Interviewer: The target is a Tyr recombinase domain-containing protein from Companilactobacillus: MEEIVMKKIRTSNLTKYELEIIDNYARVYGSLANTAGLEVLLALYTGMRFKEISGLTWEDIDLVNNSVRIVSKVSTKKIPVDSMVMFKLEDLKKEQRINYAKHGYVPETNYVFINKRMHRPTVVSLEKFISDSLNTNQRVLFRTLRDSVKEIDGHENIKRV

The starting design is a minibinder of 83 residues: MFFFFFFKYESKDLEKEHEELLKLIKKADEKKKKKALKIPKKILKEYLKEVKKADGDPKKVKKLHQKFYKKLVRKLLKELKNS

Where does it sit?

Designer: Its second and third helices lie along target Tyr17, Glu20, Ile21, Asn24, Tyr25, Arg27 and Val28. Helix 2 also covers target Met84 and Phe87, while a phenylalanine-rich N-terminal loop reaches Glu20, Tyr45 and Asp82. Every effect described here comes from how a structure prediction model rates the interface, so structures and outcomes are computed, not measured.

Interviewer: What does K41I, in helix 2, do?

Designer: The modelled interface improves, making this variant the incumbent, the design to beat. Lysine only grazes target Val28, whereas isoleucine packs against it. A branched hydrocarbon probably suits that nonpolar surface, even though binder His65 loses its hydrogen bond to target Glu20.

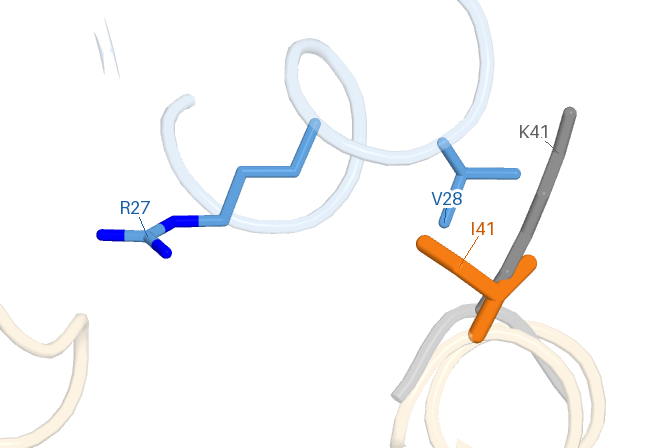
K41I beside target Arg27 and Val28, with the old side chain gray, the new one orange and target residues blue. Dashes in these pictures mark polar contacts in a single prediction; the text counts only contacts that most of the models share.

Interviewer: And K33L with K34E, also in helix 2?

Designer: That ranks far worse, with no reliable placement on the target. Both lysines lie against target Phe87, and binder Lys34 pairs with target Glu90. An acid there might be repelled, though either mutation could be responsible.

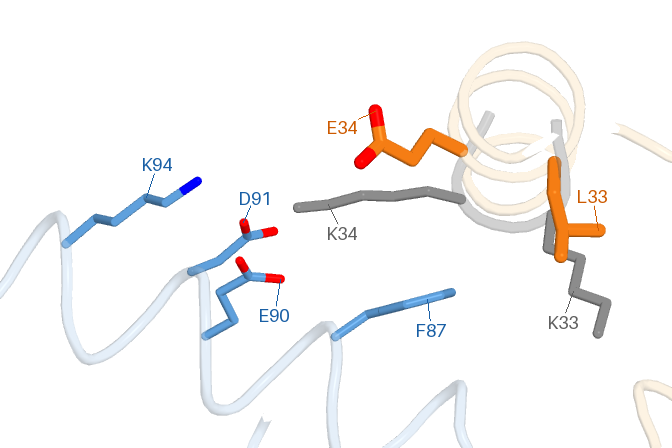
K33L and K34E laid onto the earlier pose, near target Phe87, Glu90, Asp91 and Lys94.

Interviewer: What about F7V in the loop, with K34R?

Designer: The variant is a better predicted binder and becomes the incumbent. Binder Val7 keeps the contact with target Tyr17 and adds a backbone hydrogen bond to Glu20. Arginine bridges both target Glu90 and Asp91 and hydrogen-bonds to Phe87's backbone. Its broad charged group plausibly suits the paired acids, but the two mutations share the credit.

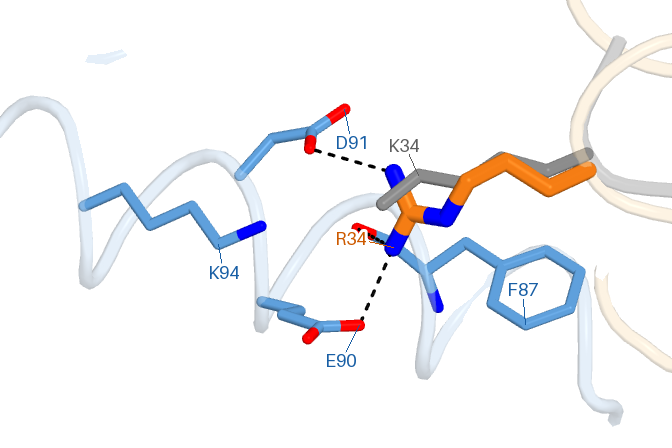
K34R with target Phe87, Glu90, Asp91 and Lys94.

Interviewer: How do the loop mutations F4L and F5G fare?

Designer: The ranking hardly moves, so the incumbent stays. Leucine settles against target Asp23, Leu44, Tyr45 and Arg160, where phenylalanine made only glancing contact, while glycine gives up binder Phe5's packing on Arg160. Gain and loss may cancel.

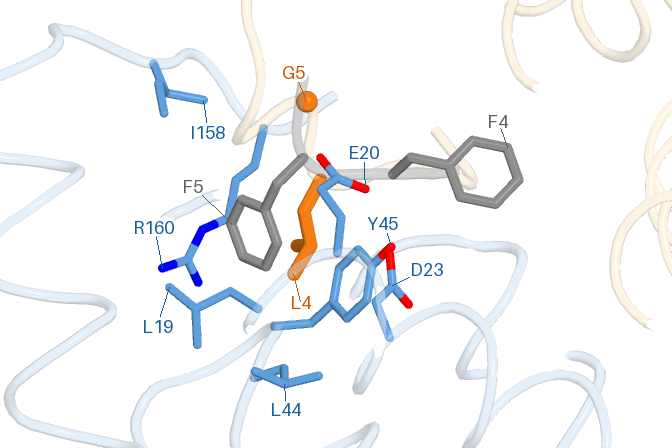
F4L and F5G near target Glu20, Asp23, Leu44, Tyr45 and Arg160.

Interviewer: Suppose F4W is paired with F68A, in helix 3?

Designer: The modelled interface deteriorates. Tryptophan packs on target Asp23, Leu44 and Ile158, but binder Phe6 loses a backbone hydrogen bond to target Glu20, and alanine drops a faint contact with Asn24. The bigger ring may disturb the loop, or removing binder Phe68 may loosen the helices.

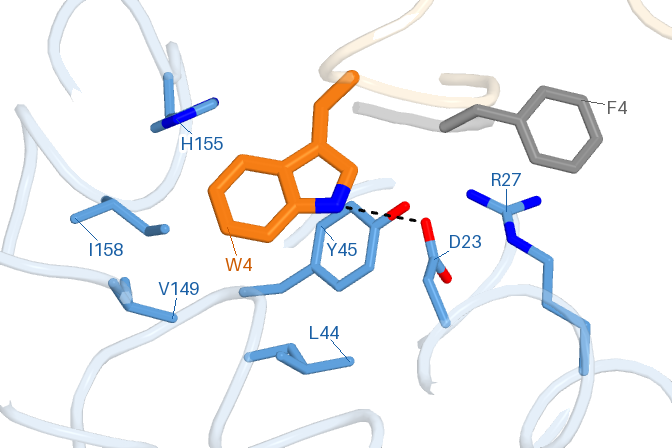
F4W near target Asp23, Leu44, Tyr45 and Ile158.

Interviewer: What happens with F2G in the loop and P40E in helix 2?

Designer: This ranks far better and takes over as incumbent. Glycine surrenders binder Phe2's contacts with target Arg27 and Val161, while glutamate forms a salt bridge to Arg27 where proline had no stable contact. Elsewhere, binder Ile25 gains packing on target Met84 and binder Glu30 pairs with target Lys94, although binder Arg34 lets go of target Glu90. Charge pairing, a more regular helix or a freer loop could each contribute.

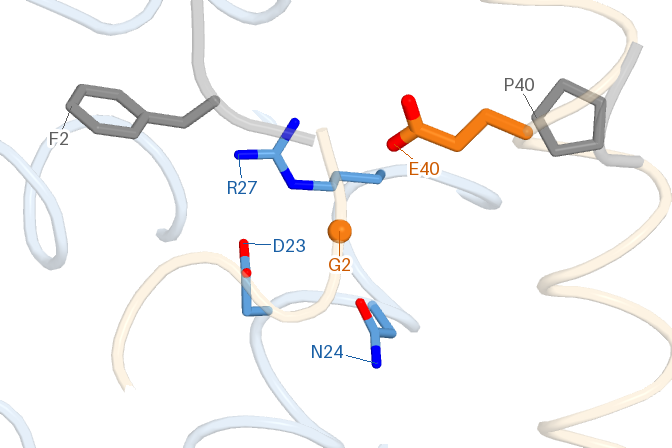
F2G and P40E near target Asp23, Asn24 and Arg27, with the old binder laid onto the new pose.

Interviewer: How about I25K, in helix 1?

Designer: It is predicted to impair binding. Isoleucine rests on target Met84, but lysine finds no lasting partner. The binder shifts, regaining the salt bridge to target Glu90 and losing the one to Lys94. Methionine presumably offers a charged side chain little.

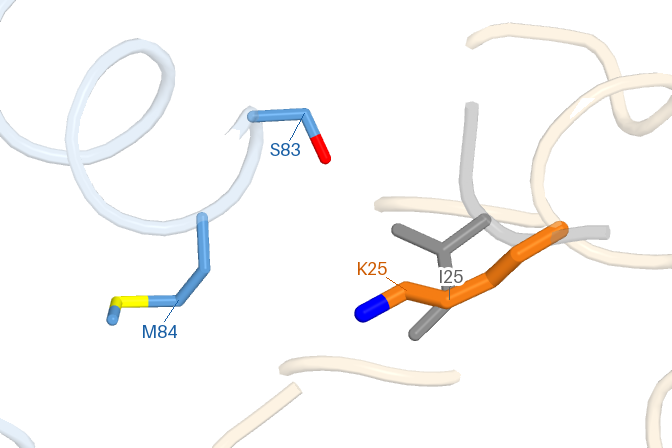
I25K beside target Ser83 and Met84.

Interviewer: And two charge reversals, E30R in helix 2 and K62E in helix 3?

Designer: Predicted binding is essentially unchanged, and the incumbent stands. Binder residue 30 stays on target Phe87, trading its Lys94 salt bridge for ones with Glu90 and Asp91, so this mixed patch seems to accommodate either charge. Binder residue 62 packs on target Tyr17 either way.

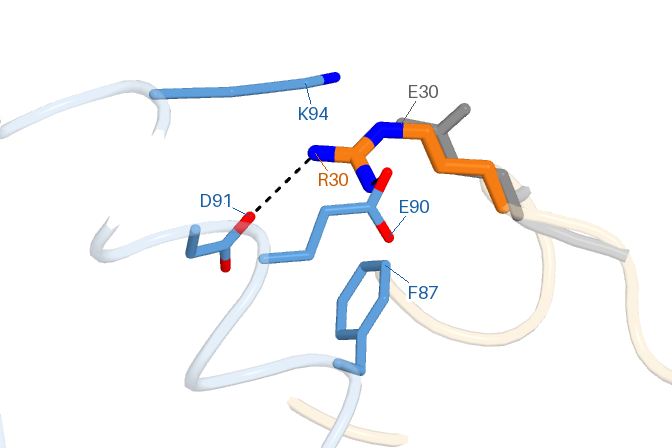
E30R with target Phe87, Glu90, Asp91 and Lys94.

Interviewer: What comes of F4L together with I25L?

Designer: It is a far poorer predicted binder, with no dependable pose. In the incumbent, Phe4's backbone bonds to target Glu20 and Ile25 packs on target Met84. Both replacements remain hydrophobic, and those contacts don't explain so large a drop.

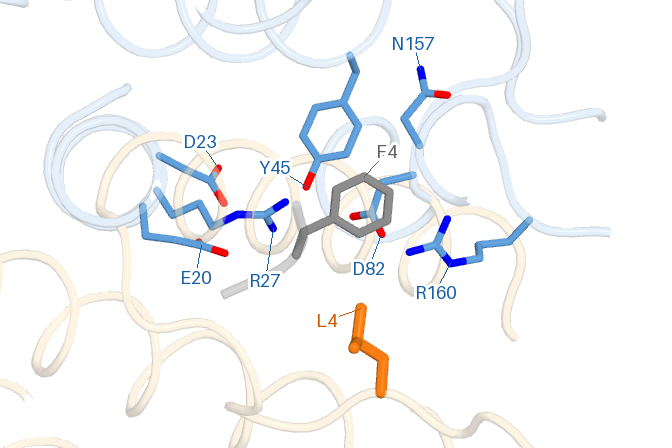
F4L laid onto the earlier pose, near target Glu20, Asp23, Tyr45 and Arg160.

Interviewer: What about K26L in helix 1 with L48F in helix 2?

Designer: The modelled interface deteriorates sharply. Residue 26 loses only fleeting contacts with target Ser83 and Val161. Phenylalanine extends binder Leu48's packing on target Tyr25 and Val28 to Asn24 and Tyr29, yet binder Phe5 and Phe6 lose their backbone bonds to target Glu20. Extra bulk may unseat the loop, though K26L could also matter.

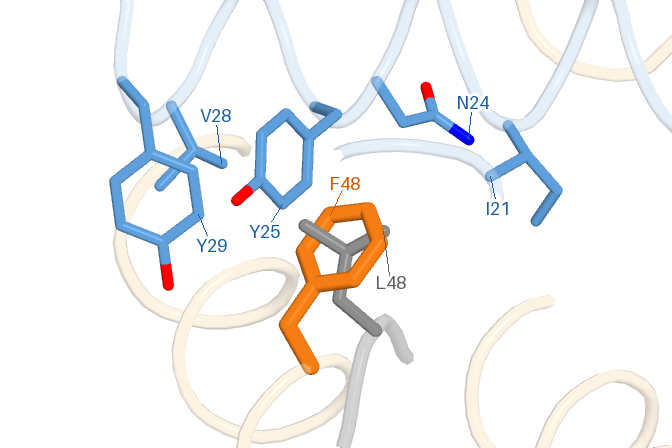
L48F among target Asn24, Tyr25, Val28 and Tyr29.

Interviewer: And F4L alone?

Designer: It ranks level with the incumbent and is not kept. Leucine retains the backbone bond to target Glu20, adds one to Asp23 and packs on Tyr45 and Arg160. That points to I25L, or the combination, as the cause of the earlier drop.

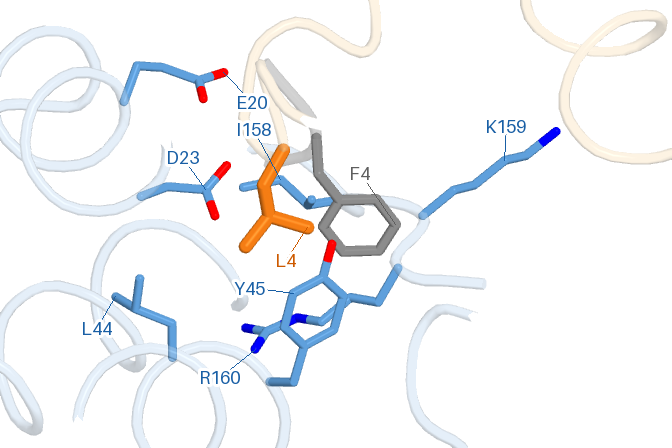
F4L with target Glu20, Asp23, Tyr45 and Arg160.

Interviewer: How does M1L at the N-terminus do with E40A?

Designer: That variant ranks worse. Leucine keeps the backbone bond to target Asp82 and adds packing on Met84. Alanine cannot form the salt bridge to target Arg27, and binder Leu44 also loses touch with that arginine. Reduced contact around Arg27 is a plausible cause, although E40A is not isolated.

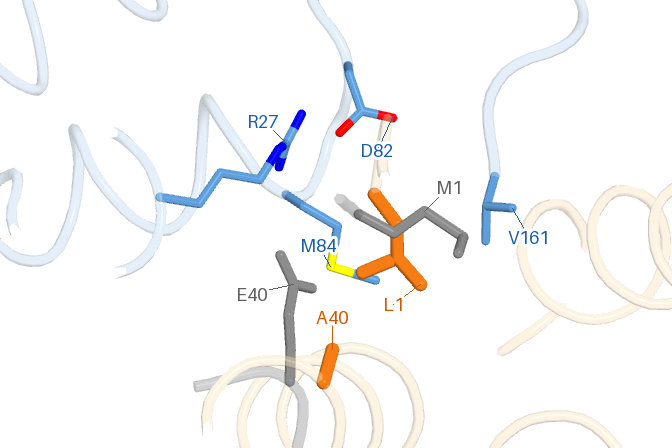
M1L and E40A near target Arg27, Asp82 and Met84.

Interviewer: What does K62E do by itself?

Designer: The modelled interface holds steady, as does the incumbent. Glutamate packs on target Tyr17 as lysine does and adds a hydrogen bond, perhaps one that water could supply equally well.

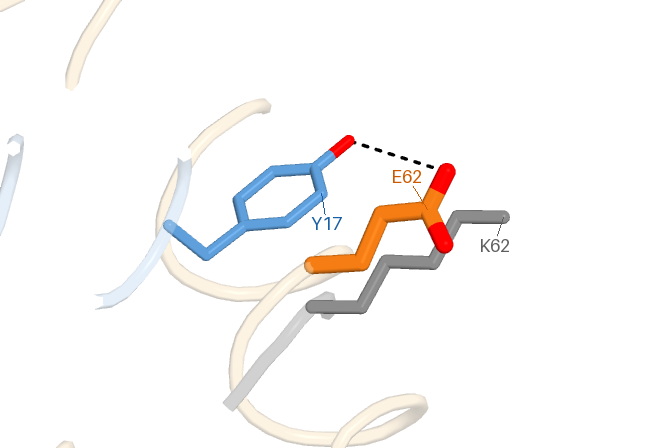
K62E beside target Tyr17.

Interviewer: And F6L, in the loop?

Designer: There is no appreciable change in rank, so it is set aside. Leucine loses the ring's packing on target Lys16, Leu19 and Glu20 but retains the backbone bond to Glu20, while binder Phe5 picks up target Val149. The backbone may matter more than the ring here.

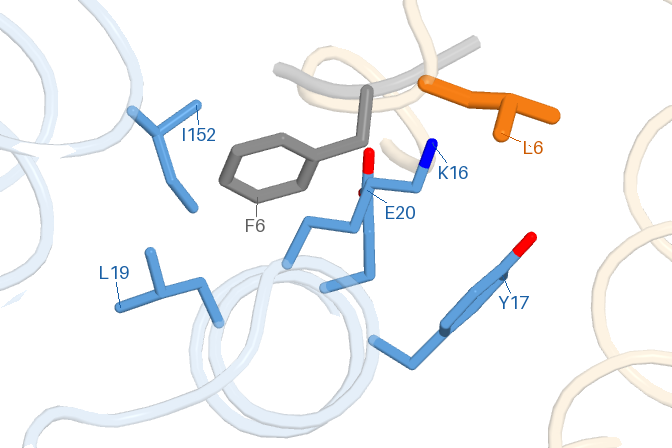
F6L near target Lys16, Leu19 and Glu20.

Interviewer: What is the effect of L48E?

Designer: It is predicted to impair binding severely, and the model cannot place the binder with confidence. Leucine lies against target Tyr25 and Val28, where burying a carboxylate would probably be costly.

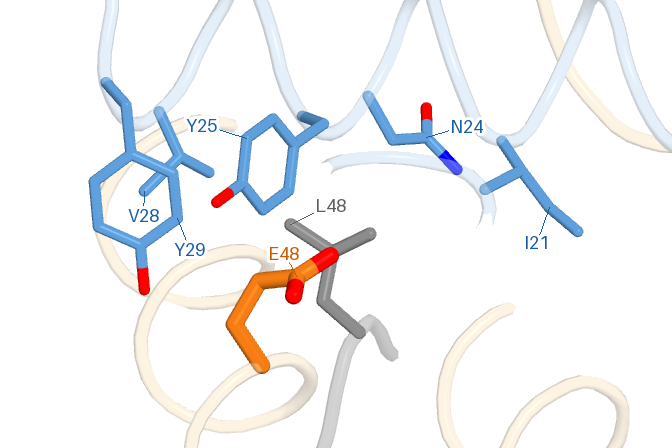
L48E laid out with target Ile21, Asn24, Tyr25, Val28 and Tyr29.

Interviewer: And L48K, combined with F3H in the loop?

Designer: This ranks far worse. Lysine contacts target Tyr25 and Tyr29 but leaves Val28, and histidine exchanges binder Phe3's packing on target Glu20 for a backbone bond to Tyr45. The result fits a preference for leucine's size and nonpolar character at binder position 48, though F3H may contribute.

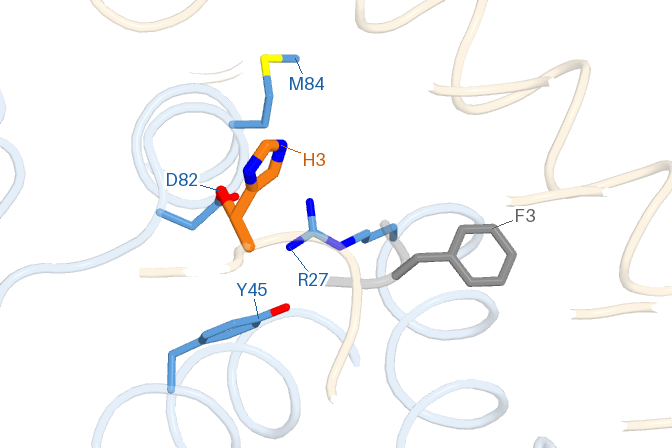
F3H near target Arg27, Tyr45, Asp82 and Met84, with the old binder laid onto the new pose.

Interviewer: How does L44F, in binder helix 2, compare?

Designer: It is a comparable predicted binder, leaving the incumbent in place. Phenylalanine covers target Asn24, Arg27 and Val28 just as leucine does. Binder Leu48 loses target Val28, and binder Glu40 swaps its Arg27 salt bridge for packing on target Met84, so that bridge appears dispensable in this setting.

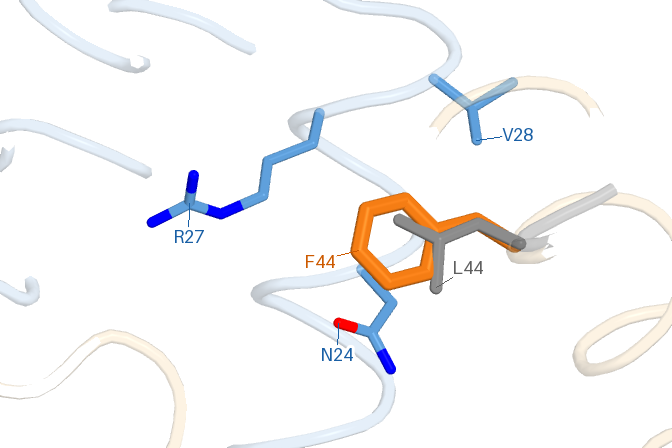
L44F against target Asn24, Arg27 and Val28.

Interviewer: What about F5Y and E10M, both in the loop?

Designer: The variant ranks about the same and is not adopted. Tyrosine keeps the backbone bond to target Glu20, packs on Tyr45 and Arg160, and hydrogen-bonds to that arginine. Binder residue 10 has no persistent contact either way. The added contacts bring no evident benefit.

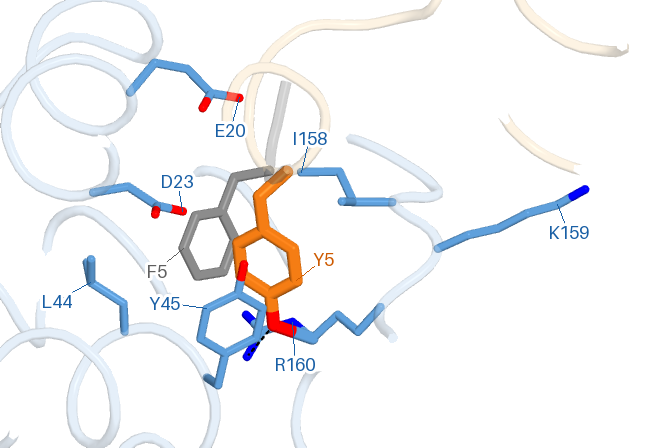
F5Y near target Glu20, Tyr45 and Arg160.

Interviewer: Which design comes out best overall?

Designer: The incumbent carrying F2G, F7V, K34R, P40E and K41I. It ranks far better than the start, with a confidently predicted interface: MGFFFFVKYESKDLEKEHEELLKLIKKADEKKKRKALKIEIKILKEYLKEVKKADGDPKKVKKLHQKFYKKLVRKLLKELKNS

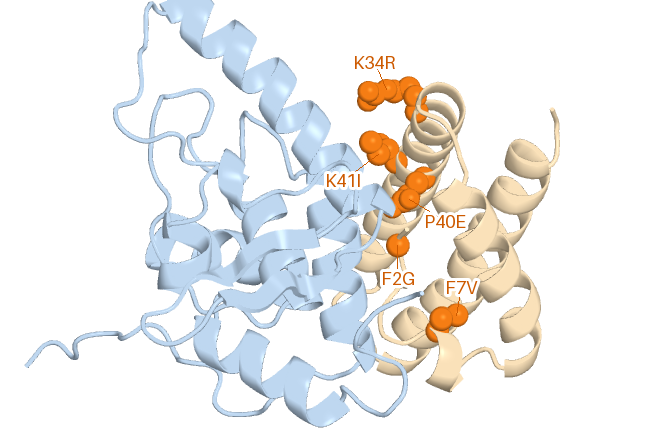
The final complex, with the target pale blue, the binder pale orange and side chains that differ from the start as orange spheres.

Interviewer: So what does this target want from a binder?

Designer: The predictions favor nonpolar packing in two places. Around target Tyr25 and Val28, they favor leucine at binder position 48 and leucine or phenylalanine at 44. Isoleucine at 41 helps when introduced, though its contact does not persist in the final model. Target Met84 and Phe87 are covered by binder Ile25, Leu37 and the stem of Lys33.

Around those patches, the favored design places Arg34 by target Asp91 and Glu40 by target Arg27, though both arrive with companion mutations. Its loop offers backbone hydrogen bonds from residues 4 to 6 to target Glu20, with some latitude in side chains. Binder positions 30 and 62 appear to accept either charge.

The predictions argue against lysine at binder position 25 and glutamate at 48. On the evidence of paired mutations, they also caution against leucine at 25, an acid at 34, alanine at 40, lysine or phenylalanine at 48, and changes that pull the loop's backbone away from target Glu20.